# Side-chain preferences at an antibody interface with an Mvd1 domain protein

The target is a bacterial Mvd1 C-terminal domain-containing protein, possibly represented here by a single domain. Its site is largely helical, with charged and hydrophobic residues bordered by loops.

Target sequence: MNDAILIVNDKTKKTGSSTGHALMETNPYASARYHQAHQHVIQLHDVLTLGNMDRFIEIVEQEALTLHALMMASQPGYMLMEGGTLSIVNLIRQFRNDTKIPLCFTLDAGPNVHLLYPDAYKTEIVDLINRELLLFCTSNHFLDDGIGSGPAKVTNQE

Starting antibody Fv: VH: EVQLVESGGGLVQPGGSLRLSCAASGFDIYNAPMHWVRQAPGKGLEWVAVVRAAGNPSNYADSVKGRFTISADTSKNTAYLQMNSLRAEDTAVYYCSRYKYLGKTKERYWGQGTLVTVSS VL: DIQMTQSPSSLSASVGDRVTITCRASQDIDDLLAWYQQKPGKAPKLLIYSASKLASGVPSRFSGSRSGTDFTLTISSLQPEDFATYYCQQGYNGGGAETFGQGTKVEIK

The two are predicted to dock like this:
Amino acid sequence: MNDAILIVNDKTKKTGSSTGHALMETNPYASARYHQAHQHVIQLHDVLTLGNMDRFIEIVEQEALTLHALMMASQPGYMLMEGGTLSIVNLIRQFRNDTKIPLCFTLDAGPNVHLLYPDAYKTEIVDLINRELLLFCTSNHFLDDGIGSGPAKVTNQE
Amino acid sequence: EVQLVESGGGLVQPGGSLRLSCAASGFDIYNAPMHWVRQAPGKGLEWVAVVRAAGNPSNYADSVKGRFTISADTSKNTAYLQMNSLRAEDTAVYYCSRYKYLGKTKERYWGQGTLVTVSS
Amino acid sequence: DIQMTQSPSSLSASVGDRVTITCRASQDIDDLLAWYQQKPGKAPKLLIYSASKLASGVPSRFSGSRSGTDFTLTISSLQPEDFATYYCQQGYNGGGAETFGQGTKVEIK
């Protein structure tokens, strides 16, 4: 499983896990979120055992979007997605639907997008990144975090 | 069926301006990047610009940066190339183009091209 | 900037011949190499993408391969309709930018 990181905004400070935890303490939906997260852990265990990629993608993307929705609904609310983030997410879903390639996104507490995909599709996904997704990013490169290796940049800047 | 129809080419003097249009049918231009690629008479292919209608991010070849502007109008399903400060070396047939996946295979659609001639 | 050098600039071959066209990148471009066919007066046609994958509707006599920064288009048995100019194109620059090779004209004897 490959992880590629698309940098939508490199100047925006990322909200860390301790900040996210503090925000959940005042969030009106915290109880429902803890239940959902528990159910998703149970469901992911079964998904990995059975190898159901469609369900894996559904859970991972729902977790990412739920995190951002809860941050928006916290006190104070945080808008960490940017226009580029939304555009990339929508394109990933369109691409997956059109090609049946099991491309998945996840999000951390910031505007940047992680792409998860099997090694078998690396060529198609790198092509999509370079020809389409980097249009929404601050640079002409992405961070490649392949299986068994550290982060690597794929860039043609300056 | 995907169709791309370019228009707006013609004869223009150096320093002049021209706007090319690429009318699309058979797909929504919101859903894919739209490219312009040109070919000077008797020469090879040269990529010019790309735009995506969602958010209008764009990119340009160095040879046209600052002079050309690519845009998209989803209400008319049409991409545009505004060409300013035209030079003789901009003389070419201009094609609009987009990719589409057909299952796990890829195809690239092109218009018929429109000729731009920059001459005194 | 990534330079794409095609060779040969032209060639002549007979129907049934095996034809090979080479494109060299000035740096590593991964598999982000495409091949196009263009007949006189027509728009280009995508043949090969991602170095070796056939585009939709392209006959299996066309194939692409990669060795490092050297990319090869092969036509296993040249047909009369394969008389055209062929271009390689890289998409490694990011942001949708493309660079074409200078072209190879294939003439049928």
């Amino acid at each position: 499983m490959n992880d590629a990181i698309l940098i939508v905004n490199d100047k925006t400070k990322k909200t860390g896990s301790s900040t996210g935890h503090a925000l959940m303490e005042t969030n009106p939906y915290a109880s429902a979120r803890y239940h959902q997260a528990h159910q998703h852990v149970i469901q992911l265990h079964d998904v990995l055992t059975l190898g159901n990629m469609d369900r894996f993608i559904e859970i991972v993307e729902q977790e990412a979007l739920t995190l951002h929705a809860l941050m928006m609904a916290s006190q104070p609310g945080y808008m960490l997605m940017e226009g580029g983030t939304l555009s990339i997410v929508n394109l990933i879903r369109q691409f997956r639907n059109d090609t049946k390639i099991p491309l998945c996104f996840t999000l951390d507490a910031g505007p940047n997008v992680h792409l998860l995909y099997p090694d078998a599709y690396k060529t198609e996904i790198v092509d999509l990144i370079n020809r389409e997704l980097l249009l929404f990013c601050t640079s002409n490169h992405f961070l490649d975090d392949g299986i068994g290796s550290g982060p690597a940049k794929v860039t043609n800047q300056e | 069926e995907v169709q791309l129809v370019e228009s707006g080419g013609g004869l223009v003097q150096p320093g002049g301006s021209l706007r090319l249009s690429c009318a699309a049918s058979g797909f929504d231009i919101y859903n894919a990047p739209m490219h312009w690629v040109r070919q000077a008479p008797g020469k090879g292919l040269e990529w010019v610009a790309v735009v995506r209608a969602a958010g209008n991010p764009s990119n340009y070849a160095d040879s046209v940066k600052g002079r050309f502007t690519i845009s998209a109008d989803t209400s008319k399903n049409t991409a545009y190339l505004q060409m300013n400060s035209l030079r003789a070396e901009d003389t070419a047939v201009y094609y609009c183009s987009r990719y589409k996946y057909l299952g796990k295979t890829k195809e690239r659609y092109w218009g018929q091209g429109t000729l731009v001639t920059v001459s005194s | 900037d990534i330079q794409m050098t095609q060779s040969p600039s032209s060639l002549s071959a007979s129907v049934g011949d095996r034809v090979t066209i080479t494109c060299r990148a000035s740096q590593d471009i991964d598999d982000l190499l495409a091949w196009y066919q263009q007949k006189p007066g027509k728009a280009p046609k995508l043949l090969i993408y991602s170095a070796s994958k056939l585009a939709s509707g392209v006959p299996s006599r066309f194939s692409g391969s990669r060795s490092g920064t050297d990319f090869t288009l092969t036509i296993s048995s040249l047909q009369p309709e394969d008389f055209a100019t062929y271009y390689c194109q890289q998409g490694y620059n990011g942001g949708g930018a493309e660079t074409f090779g200078q072209g190879t004209k294939v003439e049928i004897k």

All structures and binding outcomes here are computed predictions, not measurements. Numbering is sequential along each chain, and residues without a heavy-chain or light-chain label belong to the target. Each trial modifies the working design, the best one so far.

## Trial 1

If heavy-chain P to D at position 57 is introduced with light-chain N to G at 93, G to Y at 94 and G to N at 96, the predicted verdict is severe impairment. Previously, heavy-chain P57 rests against L135 and F136, and light-chain G96 shares a backbone hydrogen bond with N130. The variant cannot be placed reliably, leaving the cause unresolved.

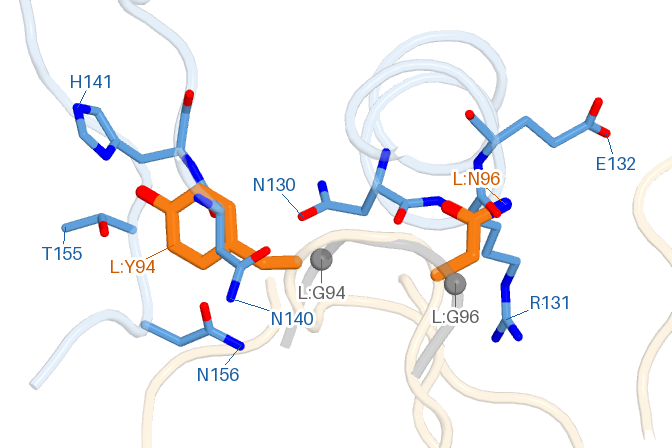
Light-chain G to N at 96 and G to Y at 94, overlaid on the earlier pose near N130 and N140, with old side chains gray, new ones orange and target residues blue. Here and below, any dashes link polar atoms that lie close in one sampled model; the text follows the consensus of the predictions, so the two can differ.

## Trial 2

As long as light-chain D to M at position 31, G to V at 91, N to I at 93 and G to L at 96 are included, the binder is predicted to fall far below the working design. Of the original residues, only the last makes a substantial contact, with N130. No dependable pose emerges to explain the loss.

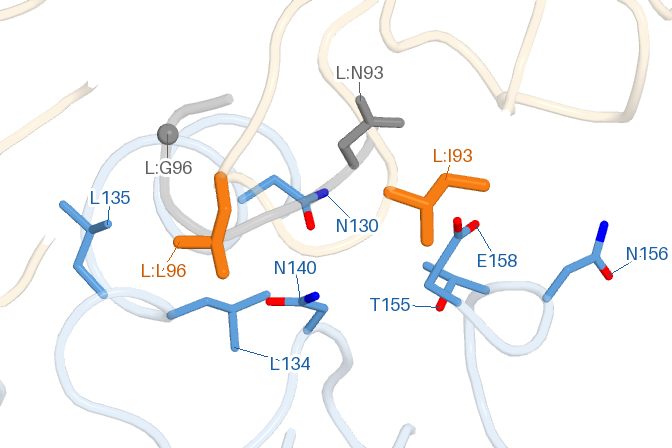
Light-chain G to L at 96 and N to I at 93, near N130, L135 and N140.

## Trial 3

Given light-chain G to A at position 96 alone, the model expects greatly diminished binding. Alanine contacts R131 and L135, but light-chain positions 95 and 96 both lose their backbone hydrogen bonds with N130. The loop probably needs glycine's compactness or flexibility, which may also bear on the preceding trials.

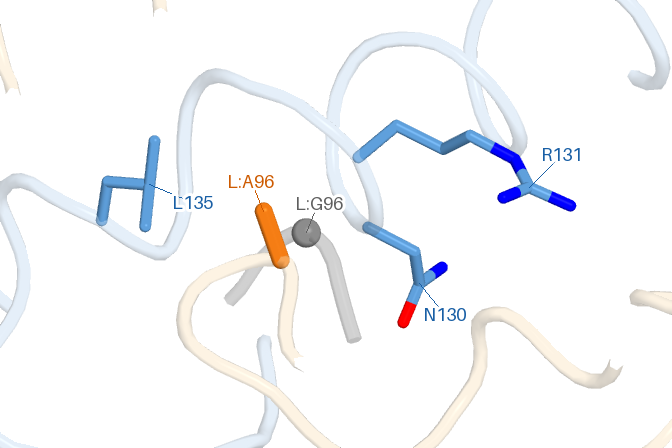
Light-chain G to A at 96, near N130, R131 and L135.

## Trial 4

Once heavy-chain N to H at position 31 is combined with light-chain D to Q at 31, N to S at 93 and G to N at 95, binding is expected to stay level. Histidine preserves hydrogen bonding to Q94, while light-chain N95 trades glycine's bond with N130 for packing against N140. The edits are not retained.

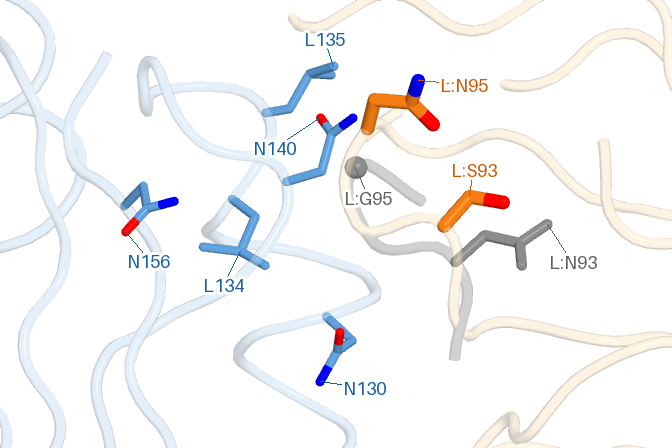
Light-chain G to N at 95 and N to S at 93, near N130 and N140.

## Trial 5

If heavy-chain A to S at position 54 and Y to L at 101 accompany light-chain G to L at 94 and G to A at 96, the prediction is severe impairment. Heavy-chain Y101 originally lies against F95 and T99, and the variant has no trustworthy pose for comparison. The new alanine, harmful alone, could suffice to explain this.

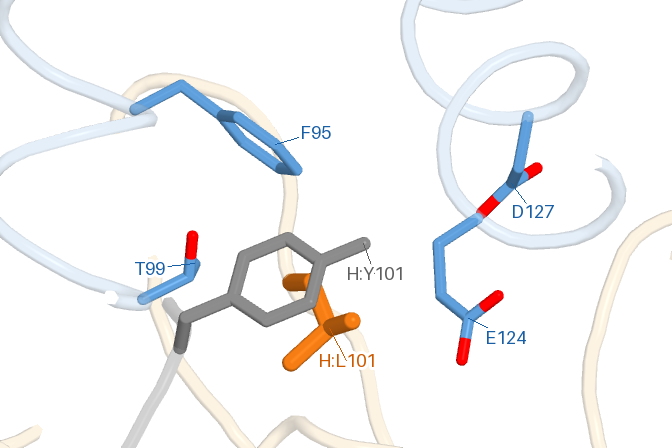
Heavy-chain Y to L at 101, near F95 and T99.

## Trial 6

With heavy-chain K to R at position 104 and light-chain D to F at 31, K to R at 53 and G to S at 94 included, the binder is predicted to outbind the working design. Where lysine hydrogen-bonds to Y121, heavy-chain R104 packs against it, bonds to the A120 backbone and forms a salt bridge with E124. Light-chain F31 covers T123 and V126, and light-chain R53 preserves a salt bridge with E124. Arginine's broad charged group and phenylalanine's nonpolar ring plausibly help, though neither is isolated. All four edits carry forward.

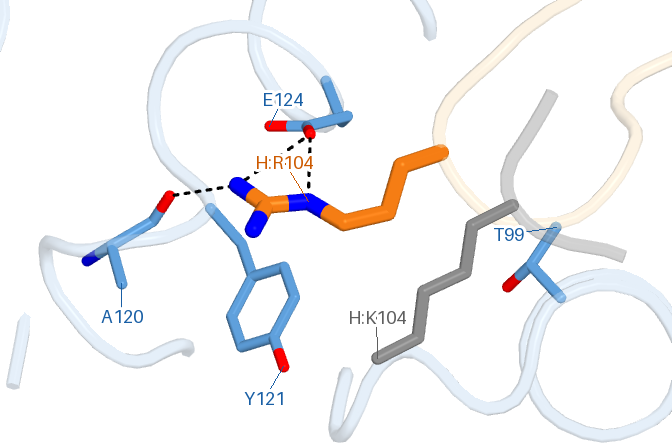
Heavy-chain K to R at 104, near A120, Y121 and E124.

## Trial 7

Given heavy-chain K to N at position 106, the model expects essentially unaltered binding. A salt bridge with D127 disappears, perhaps offset by new hydrogen bonds from light-chain S50 to D127 and heavy-chain Y99 to R131. Lysine stays.

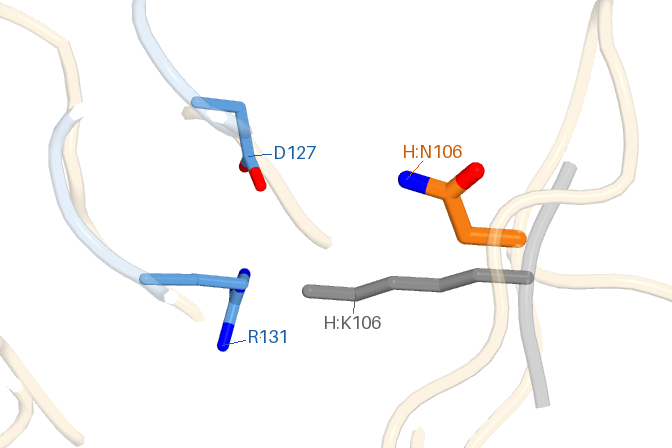
Heavy-chain K to N at 106, near D127 and R131.

## Trial 8

Once heavy-chain P to A at position 33 and Y to R at 101 join light-chain F to D at 31 and G to N at 91, binding is expected to decrease sharply. The edits remove rings that contact F95, L128, E132, T123 and V126. Lost packing is a plausible cause, but the variant's placement is too uncertain to tell.

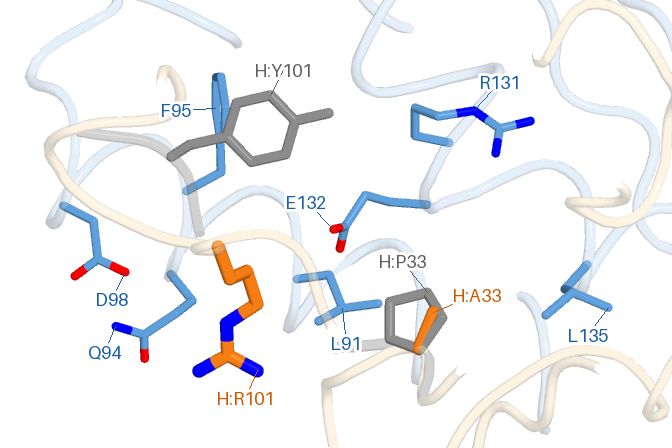
Heavy-chain Y to R at 101 and P to A at 33, overlaid on the earlier pose near F95 and E132.

## Trial 9

If light-chain D to G at position 30 is introduced, the predicted verdict is impairment. Aspartate has no persistent target contact and glycine only grazes T155 and N156, so the contacts do not explain this.

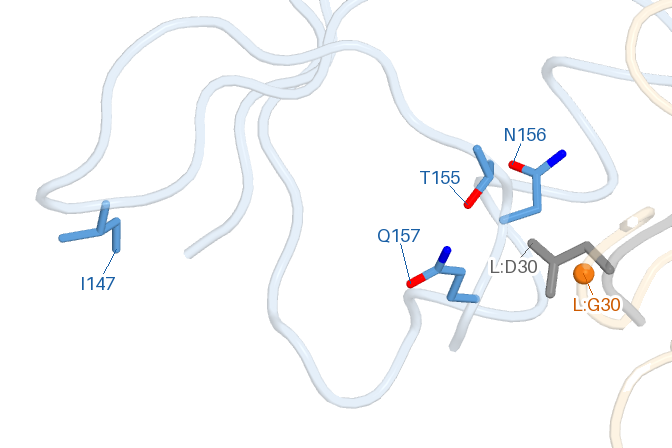
Light-chain D to G at 30, near T155 and N156.

## Trial 10

As long as light-chain S to R at position 50 is included, the binder is predicted to underperform the working design by a wide margin. Serine only brushes the target, whereas arginine forms salt bridges with E124 and D127. However, heavy-chain V50 loses L135 and heavy-chain Y101 loses L128, suggesting that the added bulk disturbs hydrophobic packing elsewhere.

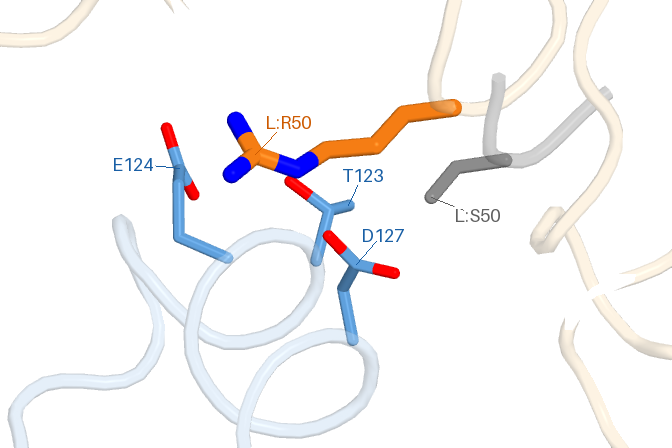
Light-chain S to R at 50, near T123, E124 and D127.

## Trial 11

Given heavy-chain Y to W at position 101, the model expects little change in binding. Tryptophan keeps the F95 contact and hydrogen-bonds to E132 instead of D127. Either polar aromatic appears to serve, and tyrosine remains.

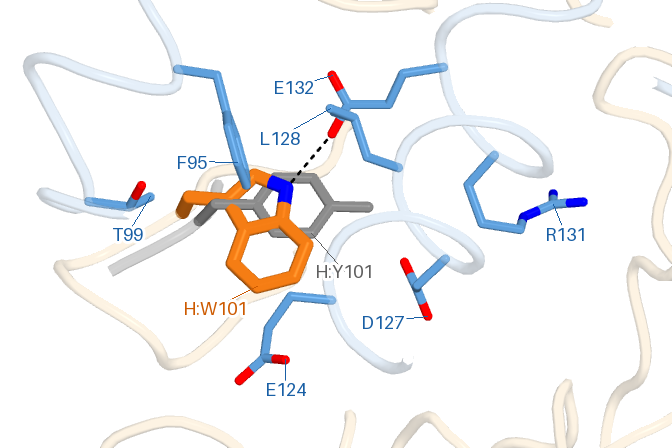
Heavy-chain Y to W at 101, near F95, D127 and E132.

## Trial 12

Once heavy-chain R to M at position 52 is made, binding is expected to increase. Methionine gives up the salt bridge and hydrogen bond with E132 but keeps contact with L91, L135 and F136. Heavy-chain N31 also gains packing against L91, and heavy-chain P33 against L135. A flexible nonpolar side chain probably suits this hydrophobic patch better than a charge that is costly to bury. The edit is kept.

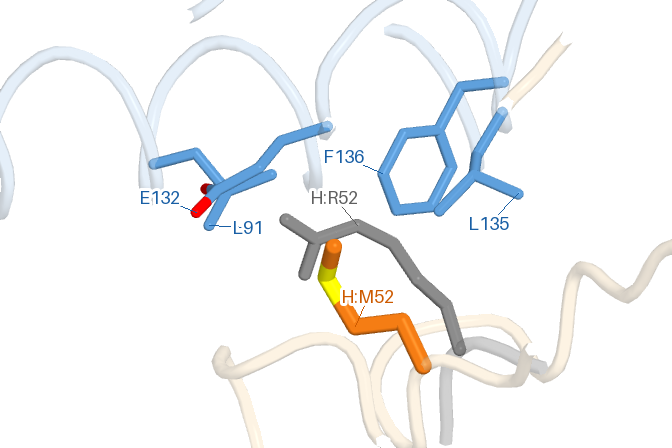
Heavy-chain R to M at 52, near L91, E132, L135 and F136.

## Trial 13

If heavy-chain P to Y at position 57 and G to R at 103 are introduced with light-chain L to Y at 32 and G to Y at 95, the prediction is severe impairment. Light-chain Y95 gains hydrogen bonds to the backbone of C137, S139 and N140, and heavy-chain R103 bonds to K100 and Y121. Yet heavy-chain position 57 loses F136 and heavy-chain M52 loses L135. Together, these larger residues may unseat the binder from the hydrophobic patch.

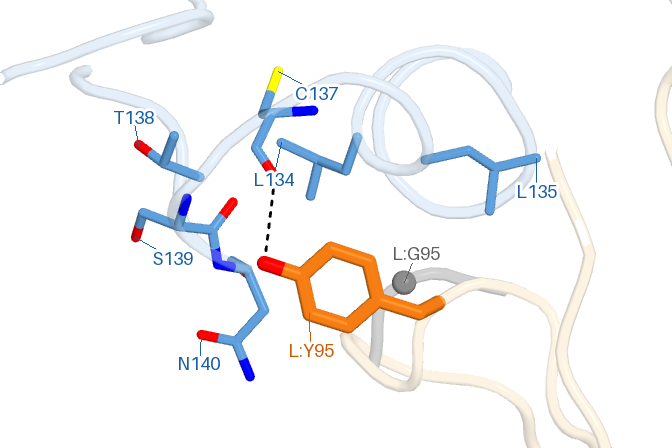
Light-chain G to Y at 95, near L134, C137, S139 and N140.

## Trial 14

With light-chain D to G at position 30 included, now alongside heavy-chain M52, predicted binding tracks the working design closely. Neither residue holds a target contact, and the difference from trial 9 is unexplained. Aspartate stays.

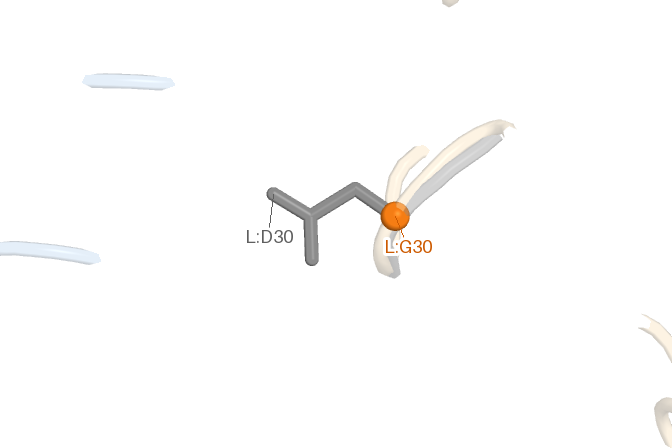
Light-chain D to G at 30, with no target residue close enough to draw.

## Trial 15

Given heavy-chain A to V at position 54 and R to D at 104, plus light-chain F to D at 31 and R to K at 53, the model expects roughly unaltered binding. Heavy-chain position 104 loses its contacts and light-chain position 31 its packing, while valine reaches F136 and heavy-chain Y99 engages R131. Gains and losses may cancel, and the edits are set aside.

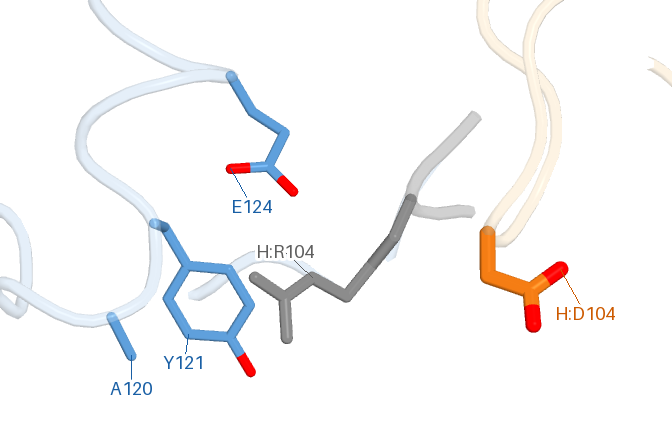
Heavy-chain R to D at 104, near A120, Y121 and E124.

## Trial 16

Once heavy-chain N to T at position 31 and A to I at 54 join light-chain G to N at 91 and G to P at 95, binding is expected to increase. Threonine adds a hydrogen bond to Q94, and isoleucine packs against S87 and L91 where alanine scarcely reaches the target. Light-chain N91 replaces a backbone bond to R131 with packing there and a hydrogen bond to D127. Proline turns glancing contacts with L134, L135 and N140 into closer ones. Better filling of the interface probably helps, though no single edit can be credited. All four carry forward.

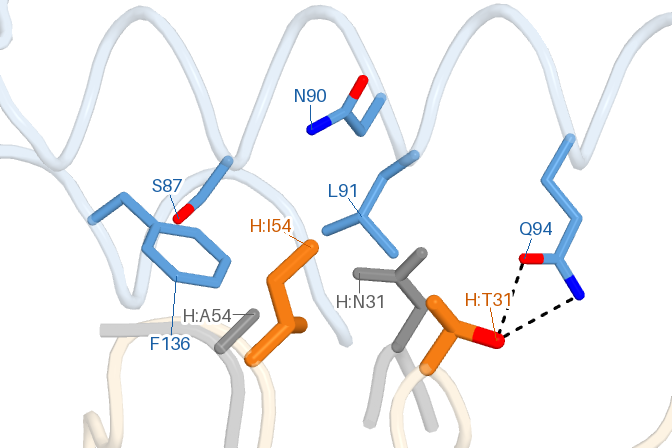
Heavy-chain N to T at 31 and A to I at 54, near S87, L91 and Q94.

## Trial 17

If heavy-chain P to L at position 33 and G to S at 55 accompany light-chain L to M at 32 and Y to V at 92, the predicted verdict is impairment. Valine lacks tyrosine's contact with H141, light-chain position 32 loses D127, and heavy-chain M52 slips off L135. Any of these losses may contribute.

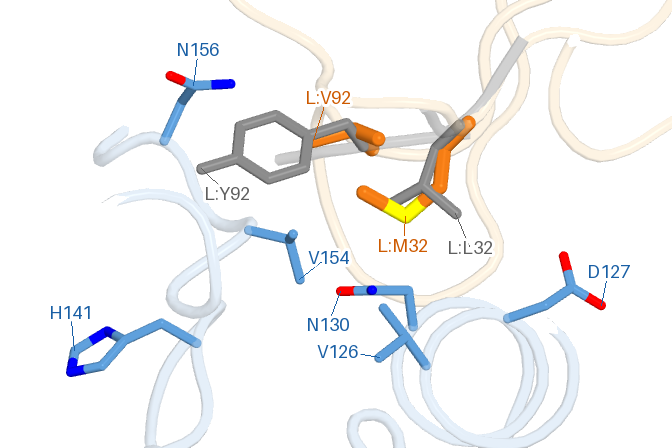
Light-chain L to M at 32 and Y to V at 92, near V126, D127 and H141.

## What the predictions favor

The best design combines the edits of trials 6, 12 and 16. It has a confidently modelled interface and is predicted to bind far better than the start.

Final sequence: VH: EVQLVESGGGLVQPGGSLRLSCAASGFDIYTAPMHWVRQAPGKGLEWVAVVMAIGNPSNYADSVKGRFTISADTSKNTAYLQMNSLRAEDTAVYYCSRYKYLGRTKERYWGQGTLVTVSS VL: DIQMTQSPSSLSASVGDRVTITCRASQDIDFLLAWYQQKPGKAPKLLIYSASRLASGVPSRFSGSRSGTDFTLTISSLQPEDFATYYCQQNYNSPGAETFGQGTKVEIK

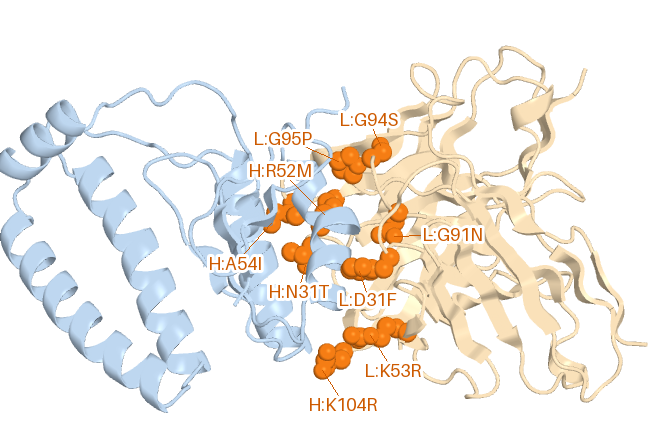
The whole final complex, with the target pale blue, the binder pale orange and side chains that differ from the start as orange spheres.

The predictions favor nonpolar coverage of L91, L135 and F136, supplied by heavy-chain M52, I54 and P57 and light-chain P95, with the clearest evidence for methionine. They also support a polar aromatic at heavy-chain position 101 against F95, and glycine at light-chain position 96 beside N130.

Around this core, heavy-chain T31 and light-chain N91 offer short hydrogen-bonding side chains to Q94 and D127, and acidic light-chain E98 pairs with R131. Basic heavy-chain R104 and light-chain R53 meet E124, and light-chain F31 covers V126, although these three appear replaceable alongside another edit.

The predictions argue against replacing light-chain G96, placing arginine at light-chain position 50, or gaining salt bridges and hydrogen bonds at the expense of packing against L135 and F136.